The target is a bacterial pyridine nucleotide-disulphide oxidoreductase dimerisation domain-containing protein.

Target sequence: MIYTAPELAWVGRNEEELKEAGIDYRIGKFPFTANGRAKVNNTTDGFVKILADAATDRVLGVHILGAHAGDMIAEAAIAMEFSASAEDIARTCHAHPTLTEAVKEAALAVEDRALHM

Starting minibinder sequence: MNYLRMRPVSESEREEALSKYETITFEPPPSSKTAFQALMDAMQYVAKYLANDEDDSDFEEEGGVKYRILNVIVDGKVYESEFYRFPER

Computed backbone of the complex, before any changes:
């Protein structure tokens, strides 16, 4: 079995940068332990985190921690290049079961967290 | 786009690595129950350490990509941290 070092990949801003800029944002976070493909593997496998503008829903940053983060971040980079909202990502079909489903789930969580209030 | 990877530095590489690159030490919080979790926490720490540094004077550049390599010690084990910052286009 191939053992690979964990990776951290991100595009856009982190929370500290958004707070310093005075930008209101929402967070969607989805752990790989909740992903069907990843459940076999571990409770500490990482996550996808999406930061979106609270007013416009525009994606401001995406952070992925896990063994395949470098490969997975590409769709987030493309989404941001075209000024996607979290809803745009959430409505985009992702194959099942795949690790990238976690990106869709994190985007869905952005709206769910906002509705939680 | 930013990318960070850590690989363990072997005992035979340790002395050279420590002399060649800057070294930082990360102390995992008590809530880190496994070596893997401690490493993941260390990676997030290093990402913040490097992302908050607006002065890129310690970064090298090749082909438009800025990068920095440093050692990270986690519970006495040395890792080579490779950080890459890709230009936006």

Every structure and binding outcome described here is predicted by computation, not measured.

The first variant carries R5→L and Q44→F, and its predicted affinity roughly equals that of the running best, the starting design. In the binder's first strand, L5 packs on target A9 and G70, whereas arginine only grazed A5 and P6. In its second helix, F44 leaves the neighbourhood of target L8, F47 and L65 for N14, E16 and E17. The pose shifts, and binder L4 takes over from N2 in pairing with target W10. Contacts are traded without net benefit, and neither replacement is kept.

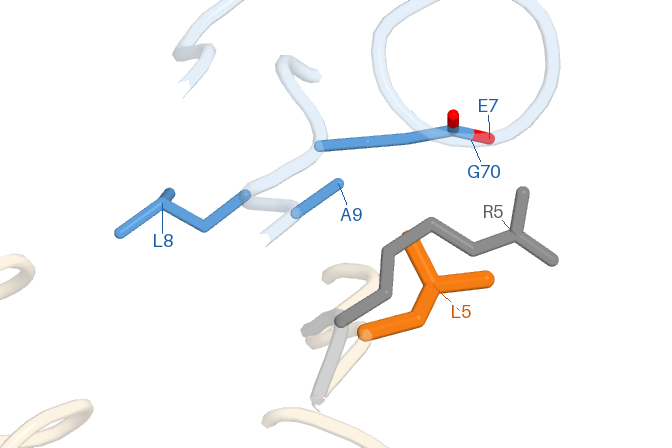
R5→L near target E7, L8, A9 and G70, with the old binder laid onto the new pose, the old side chain gray, the new one orange and target residues blue. Only one of the repeated predictions is pictured each time, with dashes for its possible hydrogen bonds; the description keeps to bonds found in a majority of the models.

P8→R and V78→T, compared with the running best, produce about equivalent predicted binding. These positions lie in the binder's first and fifth strands, and neither holds a steady contact with the target before or after. The starting design stays.

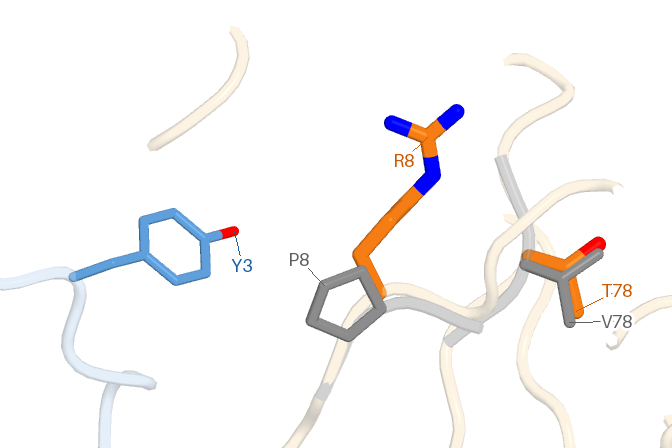
P8→R and V78→T, shown with target Y3.

In silico, Q44→I should not appreciably alter affinity. Glutamine brushes target L8, F47 and L65, and isoleucine brushes only L8 and L65. This patch is hydrophobic, but a nonpolar side chain apparently gains little unless it packs there closely. Glutamine remains.

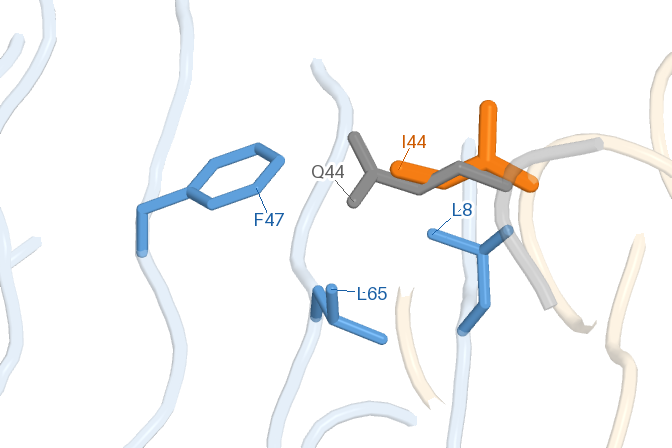
Q44→I beside target L8, F47 and L65.

Under N2→R and K48→L, the interface is predicted to become weaker. In the running best, binder N2 packs on target W10 and hydrogen-bonds to it backbone to backbone, while K48 in the second helix forms a salt bridge with target E16. Leucine cannot make that bridge, but the variant has no reliable pose, so the cause stays uncertain. Both are dropped.

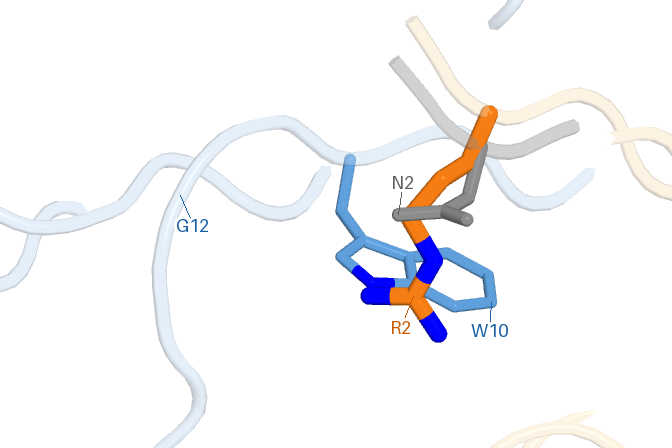
N2→R near target W10 and G12, with the variant laid onto the earlier design's pose.

With Q37→L and M40→Q, the computed affinity trails that of the running best. Both sit in the binder's second helix, where Q37 has no steady contact and M40 packs on target D45 and L65. The variant cannot be placed with confidence. A polar amide may be a poor substitute for methionine against L65, though the replacements are not tested separately. Neither is kept.

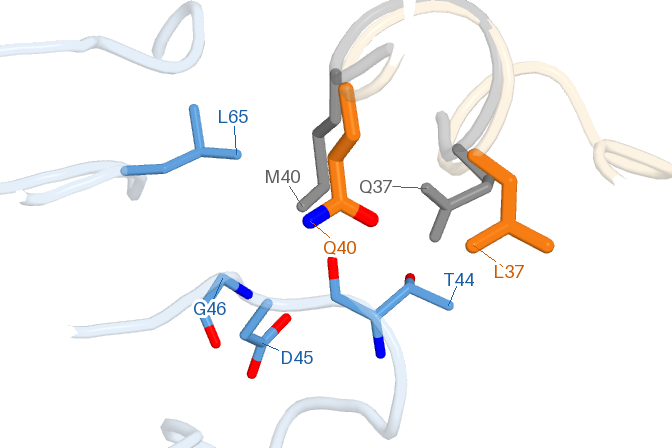
M40→Q and Q37→L near target T44, D45, G46 and L65, with the variant laid onto the earlier design's pose.

F36→L and A47→G, compared with the running best, produce much tighter predicted binding. Both shrink side chains in the second helix. L36 packs on target P6 and D45 as phenylalanine did, while G47 only skims L8 and W10, giving up alanine's packing on W10. Elsewhere, binder M40 gains target P6, and binder N52 hydrogen-bonds to target E16. Less bulk may let the helix seat better, but the credit belongs to the pair. This variant becomes the running best.

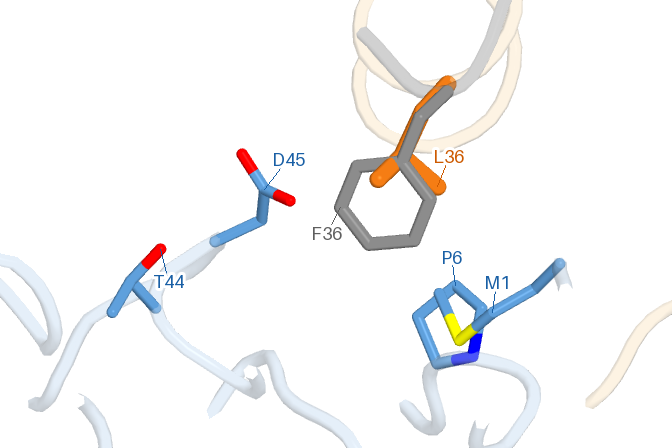
F36→L among target M1, P6, T44 and D45.

In silico, L4→H and L36→R should lower affinity sharply. In the first strand, H4 retains the backbone hydrogen bond to target L8 but loses leucine's packing on it. R36 gives up target P6, while forming a salt bridge with D45 and a hydrogen bond to the backbone of T4. These bonds, and some added packing elsewhere, seem not to repay the lost hydrophobic contacts. Both leucines stay.

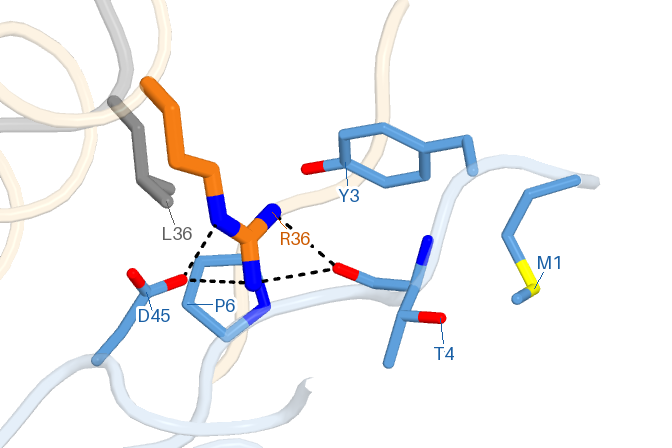
L36→R with target M1, Y3, T4, P6 and D45.

Under L36→E and A51→E, the modelled interface becomes much weaker. The binder adopts a different pose, with E36 on target F47 instead of P6 and D45. Position 51, in the same helix, goes from lightly touching target W10 to holding a negative charge close to E17. Repulsion is a plausible cause, since target D45 and E17 are both acidic. The variant is set aside.

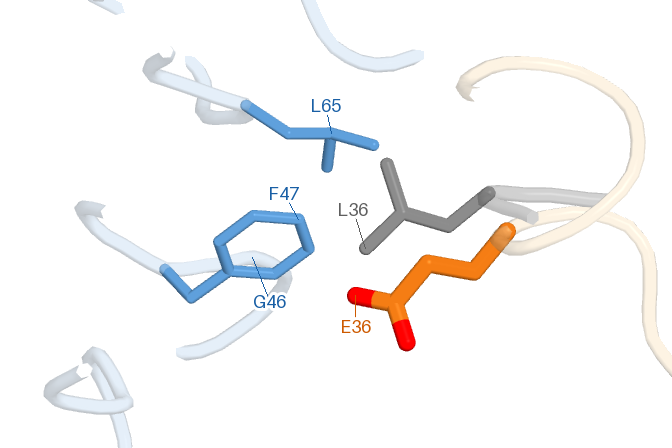
L36→E near target G46, F47 and L65, with the old binder laid onto the new pose.

The predicted affinity conferred by M1→Y and N2→F falls far below that of the running best. At the start of the binder's first strand, M1 packs on target V11 and I73, and N2 pairs with W10. Aromatic rings may be too bulky here, but no dependable pose emerges to confirm that. Neither is carried forward.

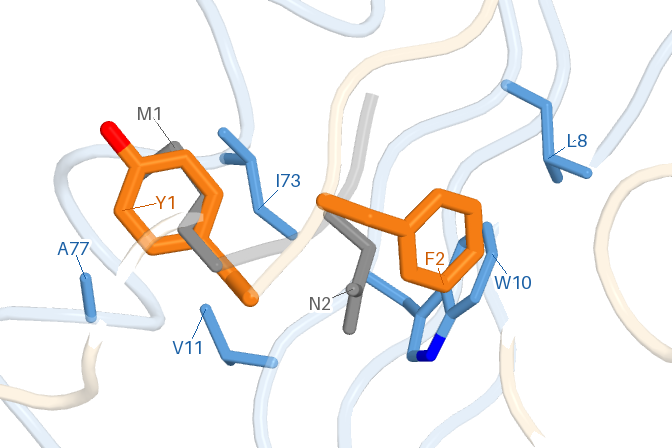
M1→Y and N2→F near target L8, W10, V11, I73 and A77, with the variant laid onto the earlier design's pose.

Q44→T, compared with the running best, produces looser predicted binding. In the current design, glutamine packs on target F47 and L65, whereas threonine only grazes L8 and L65. Its short, branched side chain probably lacks the reach to cover this patch, and it is not adopted.

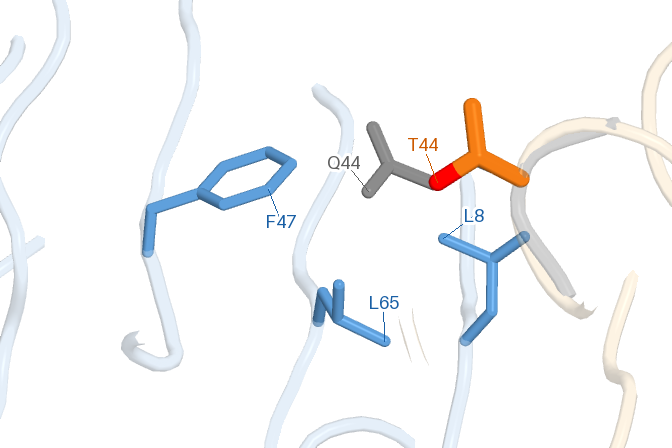
Q44→T beside target L8, F47 and L65.

In silico, L39→F and M40→R should reduce affinity greatly. In the binder's second helix, L39 rests on target P6, and M40 on P6, D45 and L65. The variant's placement is too uncertain to read contacts from. A ring could crowd the proline, or a charge could sit badly against L65, which would fit the earlier loss in the variant carrying M40→Q. The running best stands.

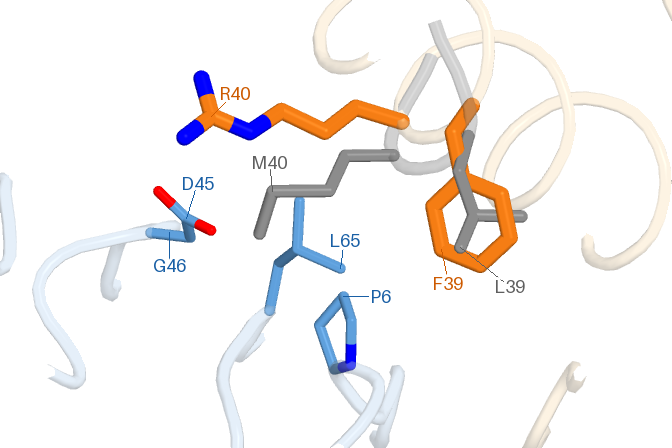
M40→R and L39→F with target P6, D45, G46 and L65.

Under L36→K and K48→R, the interface is expected to become neither clearly stronger nor weaker. K36 loses target P6 but packs on D45 and forms a salt bridge with it, while R48 loses lysine's packing and salt bridge with target E16. Gains and losses may cancel. A positive charge at 36 can evidently be tolerated, which cautions against blaming arginine alone for the result of L4→H with L36→R. Neither replacement is kept.

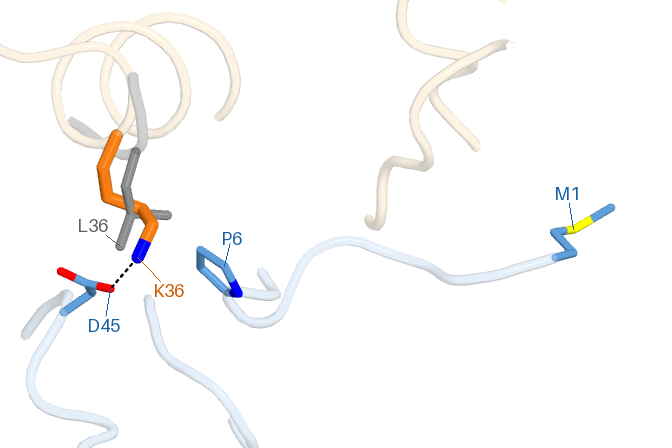
L36→K with target M1, P6 and D45.

The computed affinity conferred by Q44→L exceeds that of the running best. Leucine keeps the packing on target F47 and L65 and adds L8, although binder L36 loses contact with target D45. Leucine is nonpolar and branches farther from the backbone than isoleucine or threonine, so it probably fills the patch better, though isoleucine was tried in an earlier design. This single replacement gives the new running best.

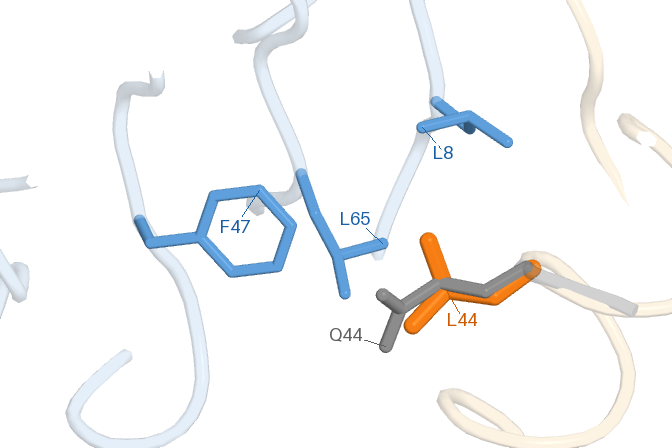
Q44→L beside target L8, F47 and L65.

T25→I and E54→K, compared with the running best, produce tighter predicted binding. Position 25, in the second strand, has no steady target contact either way. Position 54, in a loop, goes from having none to forming a salt bridge with target E17. The first strand also engages further, with binder R5 packing on and hydrogen-bonding to target Y3, and binder M6 pairing with the backbone of target T4. The charge reversal is the likelier contributor, but it is not isolated. Both are carried forward.

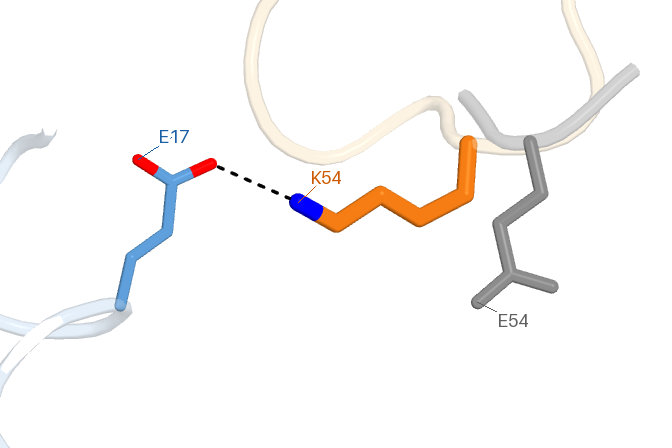
E54→K with target E17.

In silico, N2→H and Y49→R should leave affinity about unchanged. H2 preserves the backbone pairing and packing with target W10 and adds another hydrogen bond to it. Position 49, in the second helix, stays out of steady contact, while binder R89 gains a salt bridge with target E81. The extra bonds bring no clear benefit, and the running best stays.

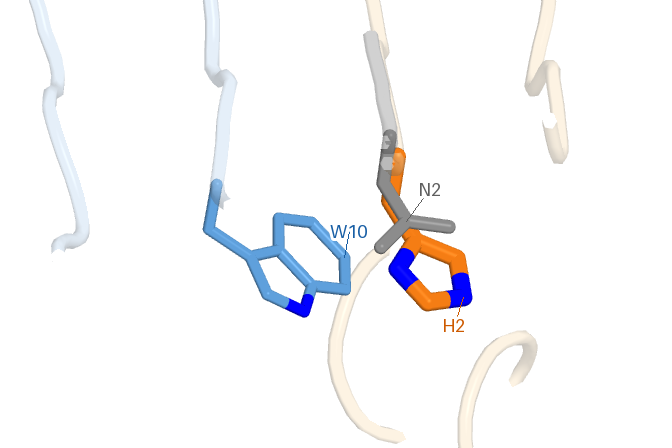
N2→H with target W10.

Under N2→Q and L4→T, the predicted interface becomes far weaker, and no trustworthy pose is found. Binder N2 and L4 normally pair with the target strand at W10 and L8 and pack on those residues. As in the variant carrying L4→H, removing this leucine accompanies a large loss, suggesting that its packing matters, although each case includes a second replacement. Both are discarded.

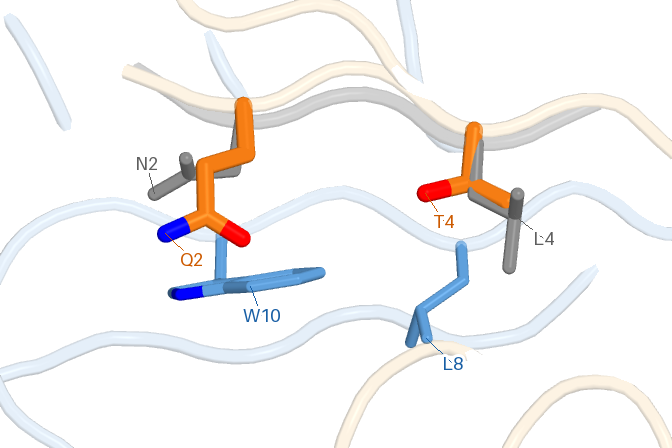
N2→Q and L4→T near target L8 and W10, with the variant laid onto the earlier design's pose.

With K33→Q and L36→I, the modelled affinity trails that of the running best. Binder loop position 33 loses a glancing contact with target T43, while I36 keeps P6 and adds D45. Farther away, binder R5 and M6 lose their hold on target Y3 and T4. That loss may outweigh the local gain, though the contacts do not show which replacement causes it. Neither is kept.

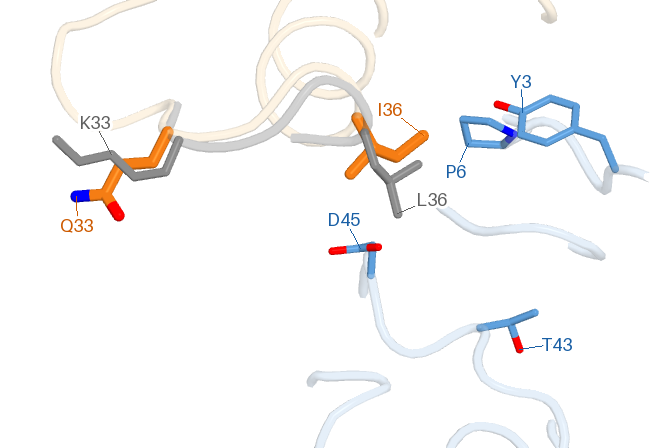
L36→I and K33→Q with target Y3, P6, T43 and D45.

L44→Q and K54→Y, compared with the running best, produce looser predicted binding. Q44 packs on target F47 and L65, as leucine does in this design, but brings a polar amide back to a hydrophobic patch. Y54 swaps the salt bridge with target E17 for a hydrogen bond. Either could contribute, and the first reverses a replacement that helped on its own. L44 and K54 stay.

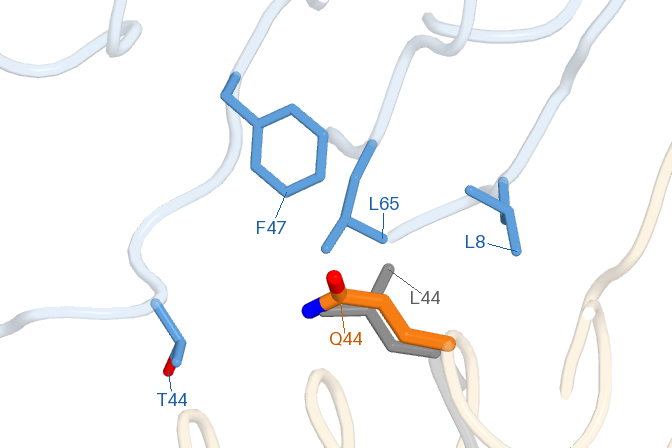
L44→Q among target L8, T44, F47 and L65.

The best design overall combines T25→I, F36→L, Q44→L, A47→G and E54→K. Its interface is modelled with confidence, and it is predicted to bind far better than the starting design.

Final sequence: MNYLRMRPVSESEREEALSKYETIIFEPPPSSKTALQALMDAMLYVGKYLANDKDDSDFEEEGGVKYRILNVIVDGKVYESEFYRFPER

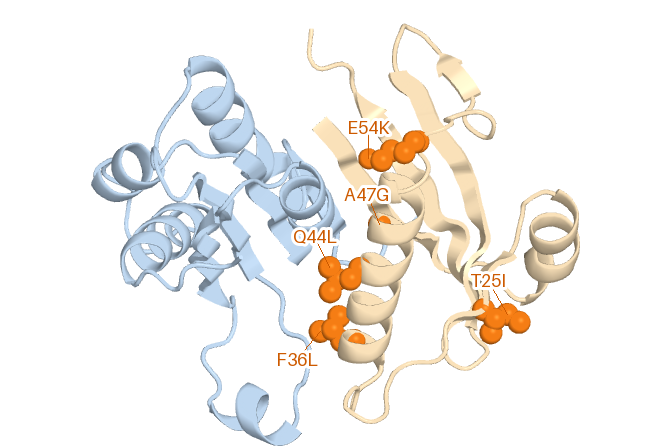
The whole final complex, with the target pale blue, the binder pale orange and side chains that differ from the start as orange spheres.

Against this target, the predictions favor a binder whose first strand pairs with the target backbone at W10, L8 and T4. They favor methionine at binder position 1 against target V11 and I73, asparagine or histidine at 2 against W10, and leucine at 4 against L8. Binder Y3, never varied, contacts target E7 and G70, while binder R5 engages target Y3.

Along the second helix, the predictions favor medium-sized nonpolar side chains: binder L36, L39, M40 and M43 around target P6, with M40, M43 and L44 covering target L65 and L44 also reaching F47. Leucine at 44 has the most direct support, while leucine at 36 and glycine at 47 are supported as a pair. Near the target's acidic E17, lysine at binder position 54 is favored.

The predictions disfavor threonine at 44. Less certainly, since these changes come in pairs, they disfavor acidic residues facing target D45 or E17, polar residues at binder positions 4 and 40, and large aromatics at 1, 2 and 39. Added hydrogen bonds and salt bridges do not reliably improve predicted binding, especially when hydrophobic packing is lost along the way.